Scientist: The target is a DUF6292 family protein from Actinokineospora: MVRRRGPARRSGAGPLTAARRVVVSSDVNARGEPVRLVAALETYVHQVAVLIGVPVEAVAHEVTDTATAYVGLAERLPDLPAGDLMLVWDERLGWYIGVEPHGSVISYLGGHVVPTPAEVARFVADVIAGHHLSEAGTVTPLPDRQALAARMVAVSS

The starting minibinder is: SLREKMEELERRVEEVKDAIDEGSDEVFDLLRELRDFQRENFPEHAERIEEIFENARRTGDLESLKRSLKHHGSFMSIRVELELQ

Predicted starting complex, target first:
């Protein structure tokens, strides 16, 4: 009588059902290098601009000792018909909408300093629709520019 | 002063936009002067004006140029106000 040799190979769920998972960190690129803020901001603001339908010539960003992004909006408010609107990101204030070029801030998004592009697009739509009365918002800060860059990568697809 | 430089930048931006509106044959000369002014007076912020200049030279699209210059002026105003704080 020949003994049955070895365990039968199981078909179905393989070793990947074990607790072993590949965790992809958003604070480094595919080469393992720290993500730079200027590159992350460029990608992030471009995705915001795509969602709101703004052409590339209306978009700017710059990172020096301060960090800023700008999106020129096509729509105007009915009660401010002479003023062009701008959507601005500031590393300390987050997103806000103001009147170009020196006008008062109309509304702050508030909340996270780097919300998702969809959240920013919703903010723009709400302000254009007249839901724009807000006081200076409190943003949730991040500890440094590497954390800002990592967050921007994480929300930018 | 930084404020005087920004006022002059704004004036030069408007000068190019006006030349476009008037159909002037000086548009690209004025645009080159604006770029050179920005290189000299705002070297740390010059990348965008270089891109605007090169795109306008390559395409000849003056309406796109006018829109880009408007947005550039607004962006520079924001950046300069941050430096003055």
């Amino acid at each position: 009588m020949v003994r049955r040799r070895g365990p039968a190979r199981r078909s179905g769920a393989g070793p990947l059902t074990a607790a072993r998972r590949v965790v992809v960190s958003s604070d480094v690129n595919a080469r393992g290098e720290p993500v730079r803020l200027v590159a992350a901001l460029e990608t992030y603001v471009h995705q915001v601009a795509v969602l709101i339908g703004v052409p590339v010539e209306a978009v700017a960003h710059e990172v020096t000792d301060t960090a800023t992004a700008y999106v020129g909006l096509a729509e105007r408010l009915p009660d401010l018909p002479a003023g062009d609107l701008m959507l601005v990101w500031d590393e300390r204030l987050g997103w806000y909408i103001g009147v170009e070029p020196h006008g008062s801030v109309i509304s702050y998004l508030g909340g996270h300093v780097v919300p998702t592009p969809a959240e920013v697009a919703r903010f723009v739509a709400d302000v254009i629709a007249g839901h724009h009365l807000s006081e200076a918002g409190t943003v949730t800060p991040l500890p440094d520019r590497q954390a800002l860059a990592a967050r921007m990568v994480a929300v930018s697809s | 002063s930084l404020r005087e430089k920004m006022e002059e930048l704004e004036r030069r931006v408007e000068e190019v936009k006006d030349a476009i509106d008037e159909g002037s044959d000086e548009v690209f000369d004025l645009l080159r002067e604006l770029r050179d002014f920005q290189r000299e007076n705002f070297p740390e912020h010059a990348e965008r004006i270089e891109e605007i200049f090169e795109n306008a030279r390559r395409t000849g699209d003056l309406e796109s140029l006018k829109r880009s210059l408007k947005h550039h002026g607004s962006f520079m105003s924001i950046r300069v106000e941050l430096e003055l704080q």

Colleague: Every structure here, and every gain, loss or tie in affinity, is computed rather than measured.

Scientist: The first round is R48S, in binder helix 3. The arginine hydrogen-bonds to the backbone of target E57 and V59 and rests against A60.

Colleague: This is expected to reduce affinity sharply. The binder adopts a different pose, with serine just grazing target P101. Arginine may help position this particular design, though its contacts alone don't explain so large a drop. The parent sequence stays.

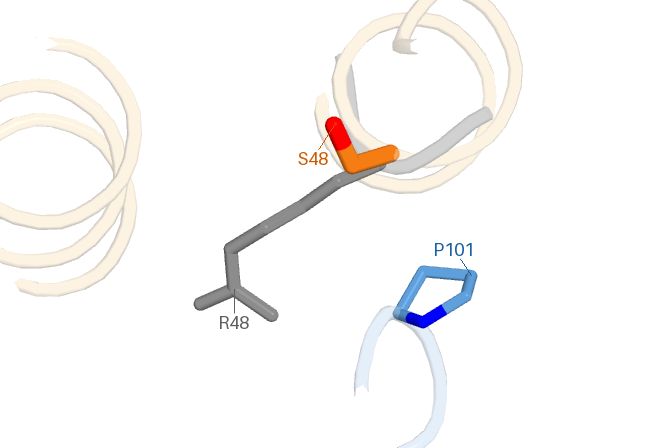
Close-up of R48S near target P101, with the old binder overlaid on the new pose, the old side chain gray, the new one orange and target residues blue. Only one of the repeated predictions is pictured each time, with dashes for its possible hydrogen bonds; the discussion ignores those that don't recur across predictions.

Scientist: What about S74R, R79K and L82M, in helix 4? S74 contacts target Y70 and hydrogen-bonds to E100. R79 pairs with target E62 and hydrogen-bonds to T64, T66 and T68, which L82 approaches along with D90, apart from T64.

Colleague: Together they are expected to enhance affinity, and all three enter the parent sequence. R74 forms a salt bridge with target D84, K79 keeps the links to E62, T66 and T68, and M82 leans on D90. A long, positive side chain plausibly suits the acidic D84 and E100, but no change can be credited separately.

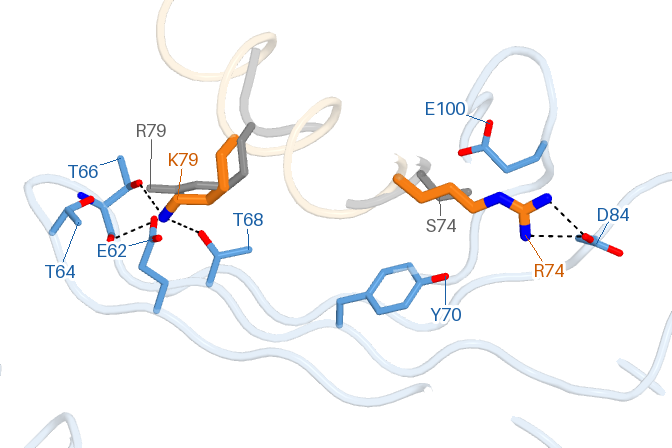
R79K and S74R with target E62, T66, T68, Y70, D84 and E100.

Scientist: Next come E47Q, R48G and S68F. E47 has no lasting target contact, R48 holds the target backbone, and S68 brushes target E57.

Colleague: Predicted affinity is about the same, so the parent sequence stands. Q47 and G48 make no stable contacts, while F68 lies against target V56 and E57. The ring may offset the lost arginine, or R48 may matter less in this background.

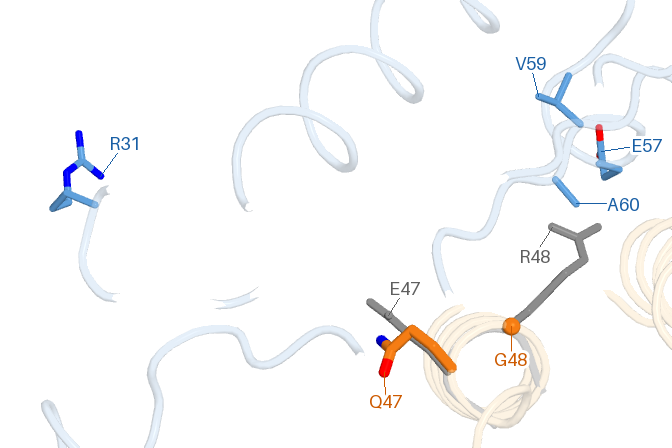
R48G and E47Q with target E57, V59 and A60.

Scientist: And S64Q, H71R and R74S? S64 hydrogen-bonds to target E57, and R74 pairs with D84. H71 sits against target A58, Y70 and G72, hydrogen-bonding to Y70.

Colleague: The set is expected to reduce affinity greatly. Q64 lets go of E57, R71 lacks the hydrogen bond to Y70, and S74 trades the D84 salt bridge for a hydrogen bond to E100. Binder R67 also loses its salt bridge to E57. These polar losses probably add up.

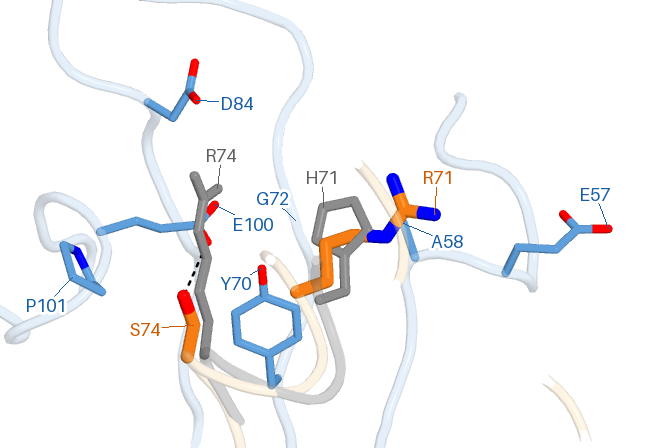
R74S and H71R with target A58, Y70, D84 and E100.

Scientist: How does F75D fare? The phenylalanine lies across target strand residues A60, H61, E62, T68 and Y70.

Colleague: It is expected to reduce affinity severely, and no reliable pose emerges. Aspartate likely fails to cover that broad surface while putting negative charge near E62.

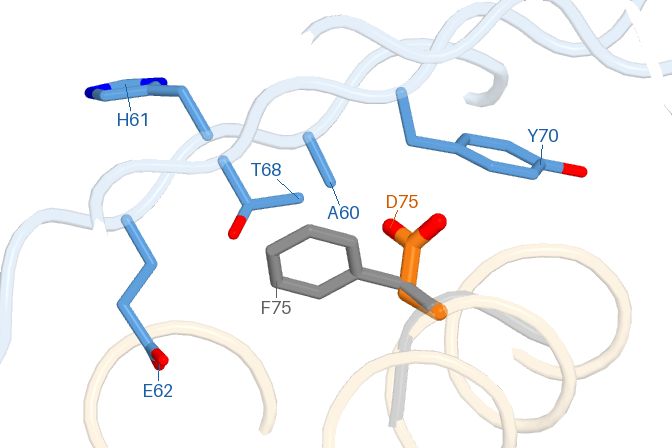
F75D overlaid on the earlier pose, with target A60, H61, E62, T68 and Y70.

Scientist: Now H71L alone, replacing the ring that contacts target A58 and G72 and hydrogen-bonds to Y70.

Colleague: Expect a large reduction in affinity. The pose shifts, leucine meets target A60 instead, and binder H45 loses target E62. Leucine's side chain cannot hydrogen-bond, which suggests that hydrophobic bulk isn't enough here.

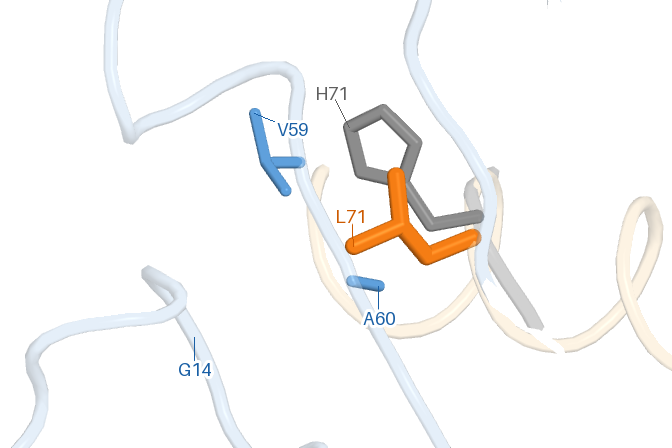
H71L with target V59 and A60, the old binder overlaid on the new pose.

Scientist: What does I78V do? The isoleucine nestles against target Y70, M86 and V88.

Colleague: Affinity is expected to hold steady, and the parent sequence keeps I78. Valine loses Y70 but still covers M86 and V88, apparently enough for this hydrophobic patch.

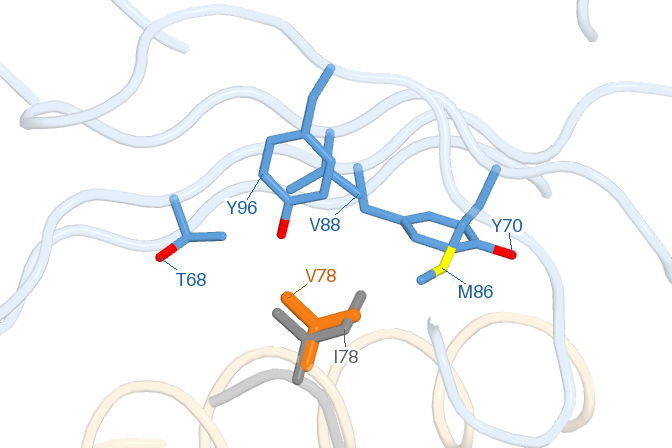
I78V with target Y70, M86 and V88.

Scientist: Take H45A, E47S and R48K. H45, in a binder loop, hydrogen-bonds to target E62. E47 is free of the target, and R48 contacts E57, V59 and A60.

Colleague: This round is expected to reduce affinity. A45 touches E62 without a hydrogen bond, S47 stays free, and K48 keeps only the V59 backbone bond. Since an earlier combination tolerates losing R48, H45 is a plausible cause, but it isn't isolated.

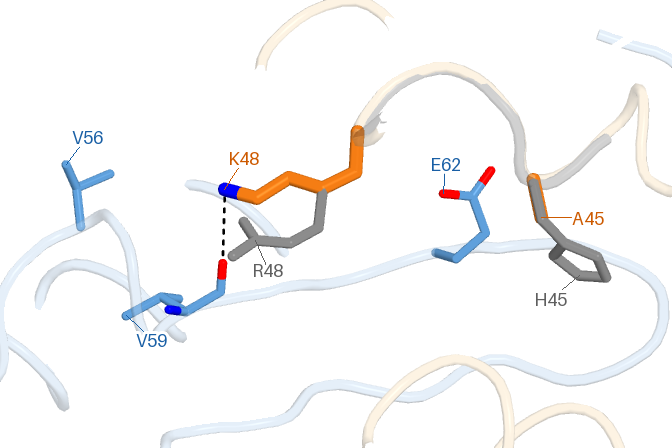
R48K and H45A with target V59 and E62, the old binder overlaid on the new pose.

Scientist: What happens with K79G? The lysine forms a salt bridge with target E62 and hydrogen bonds with T66 and T68.

Colleague: A steep reduction in affinity is expected. Glycine keeps none of those contacts, and its flexibility may also loosen helix 4.

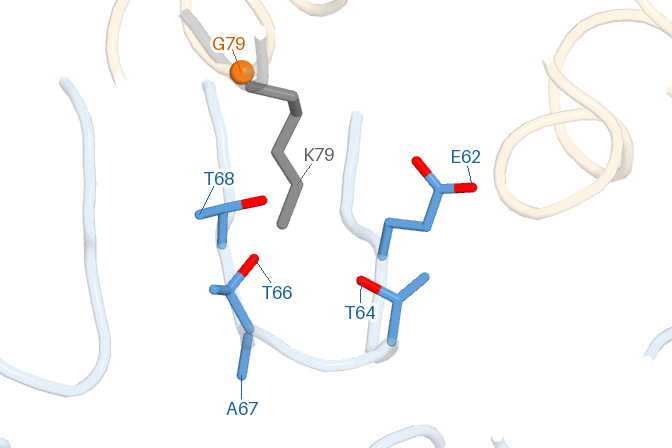
K79G with target E62, T66 and T68.

Scientist: And H71Y? Again, the histidine sits on target A58, Y70 and G72, with a hydrogen bond to Y70.

Colleague: Tyrosine is expected to reduce affinity, though less than leucine. It keeps the packing and adds target E57, but the Y70 hydrogen bond goes, as does binder K79's salt bridge to E62. A ring seems to preserve some of the fit, with histidine's size and polarity suiting it better.

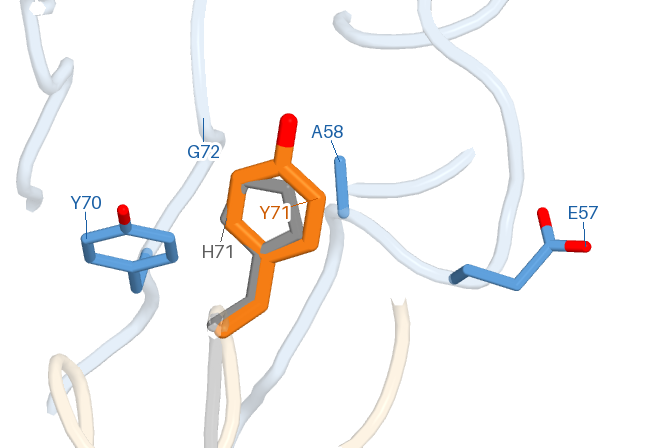
H71Y with target E57, A58, Y70 and G72.

Scientist: Then S68R, in helix 4, where serine only skims target E57.

Colleague: That change is expected to enhance affinity and joins the parent sequence. Arginine rests against E57, while binder H71 loses touch with target G72. Longer reach and positive charge probably suit this acidic loop, although R68 shows no salt bridge.

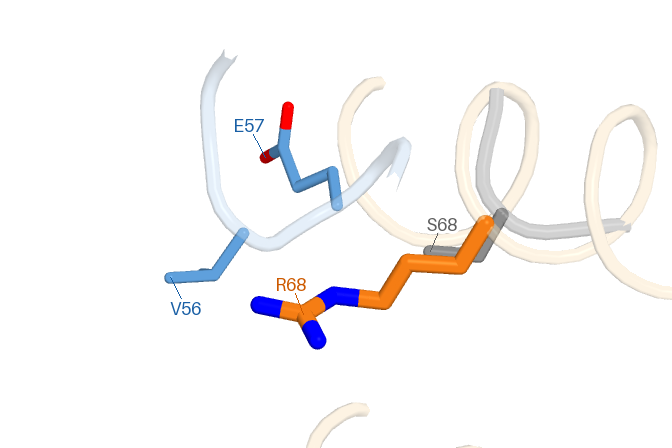
S68R with target V56 and E57.

Scientist: Consider E47S, H71R and K79Y. E47 has no regular partner, H71 contacts target A58 and Y70, and K79 engages E62, T66 and T68.

Colleague: They are expected to reduce affinity heavily, and the pose is too uncertain to assign contacts. Replacing two apparent anchors, H71 and K79, is the likely reason.

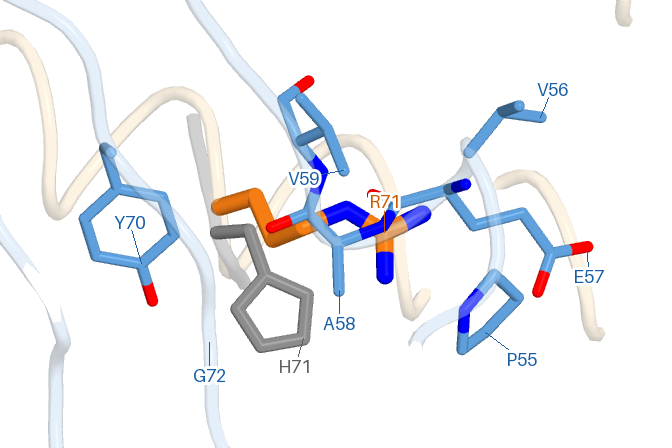
H71R overlaid on the earlier pose, with target A58, Y70 and G72.

Scientist: What of K17R, in helix 1, where lysine makes no persistent target contact?

Colleague: No real change in affinity is expected. Arginine keeps the charge and likewise stays clear of the target. The parent sequence retains K17.

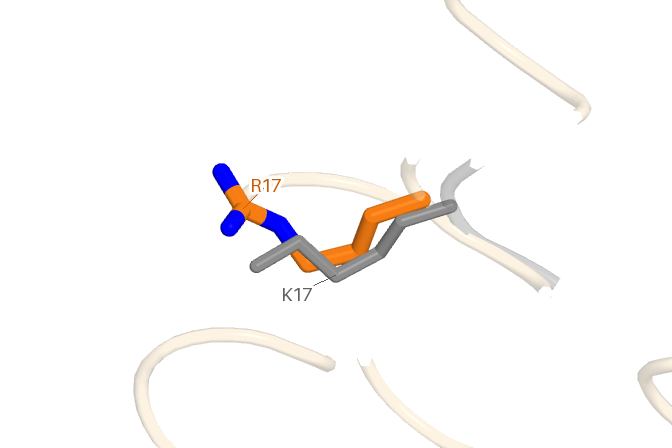
K17R, with no target residue close enough to draw.

Scientist: How about M6L, R48Q and R57K? Binder M6 and R57 don't engage the target, while R48 now hydrogen-bonds to the target V59 backbone and touches A60.

Colleague: Affinity is predicted to stay level, so none is kept. L6 and K57 remain uninvolved, and Q48 only grazes V59 and A60. R48 appears dispensable here, despite its apparent importance in the starting design.

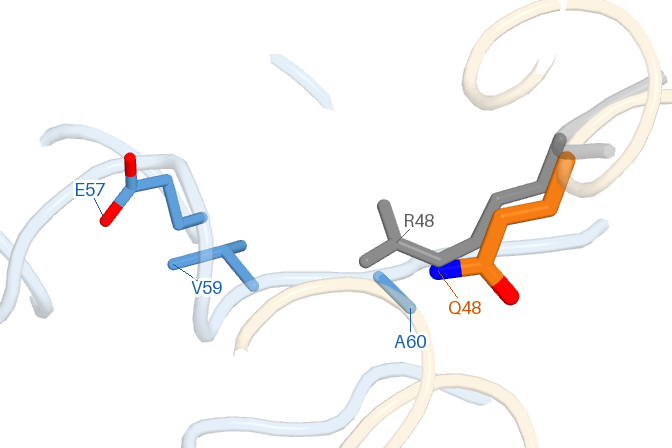
R48Q with target E57, V59 and A60.

Scientist: Next are E44R, H71N and I78M. E44 lightly touches target E62 and T64, H71 contacts A58 and hydrogen-bonds to Y70, and I78 covers Y70, M86 and V88.

Colleague: The trio is expected to reduce affinity substantially. R44 gains a salt bridge to target D65, M78 adds T68, and N71 hydrogen-bonds to the A58 backbone instead of Y70. Meanwhile, binder F75 loses target H61 and A69, and K79 loses the T66 backbone. The new contacts seem not to repay that disturbance, though no single change can be blamed.

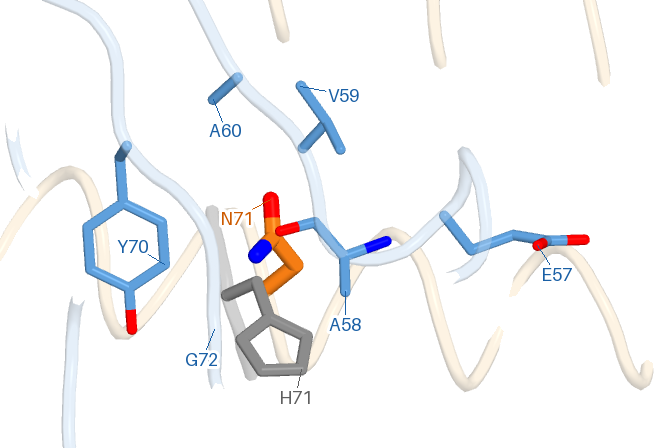
H71N with target E57, A58 and Y70.

Scientist: And H45F, E47A and R74K? H45 hydrogen-bonds to target E62, and E47 has no partner. R74 pairs with target D84 and lies against Y70, M86 and E100.

Colleague: These are expected to reduce affinity. K74 keeps arginine's contacts and A47 makes none, while F45 touches E62 but cannot hydrogen-bond to it. That echoes the H45A round, although both also replace E47.

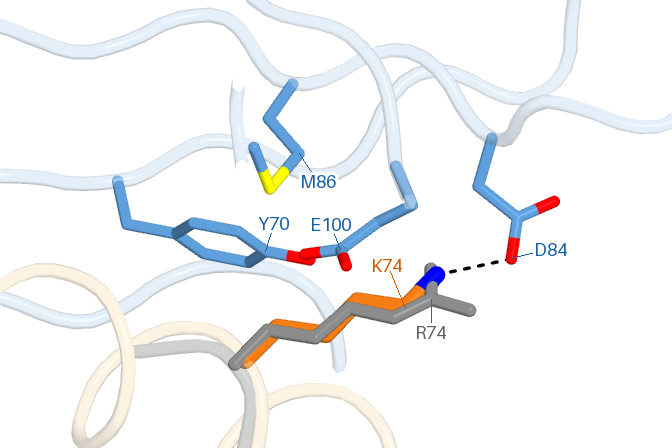
R74K with target Y70, D84, M86 and E100.

Scientist: Which design comes out best overall?

Colleague: The parent sequence carrying S68R, S74R, R79K and L82M. Its interface is confidently modelled, and it is expected to enhance affinity over the start: SLREKMEELERRVEEVKDAIDEGSDEVFDLLRELRDFQRENFPEHAERIEEIFENARRTGDLESLKRRLKHHGRFMSIKVEMELQ

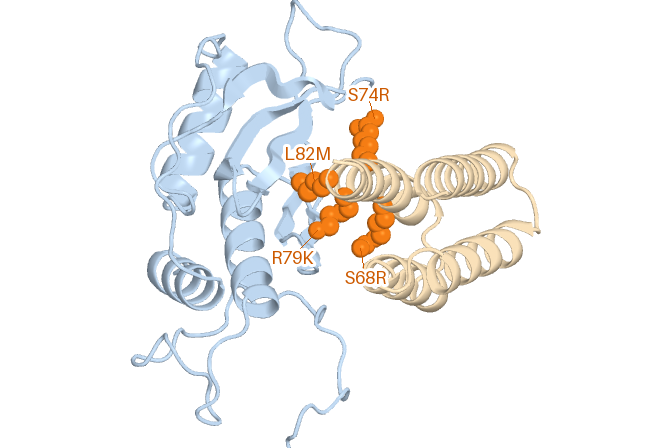
The final complex, with the target pale blue, the binder pale orange and side chains that differ from the start as orange spheres.

Scientist: So what does this target want from a binder?

Colleague: The predictions favor a helix lying across the target's strands, with a hydrophobic center and positive flanks. At the center, they favor aromatic F75 over target A60, T68 and Y70, isoleucine or valine at 78 against M86 and V88, and H71 hydrogen-bonding to Y70. Around it, they favor long, basic side chains: R68 by target E57, R74 by D84, and K79 by E62 and the nearby threonines. Support for R74, M82 and a hydrogen-bonding H45 comes only from combined changes, and the need for R48 depends on the background. They argue against swapping H71 for leucine or tyrosine, putting aspartate at 75, or stripping the side chain from 79.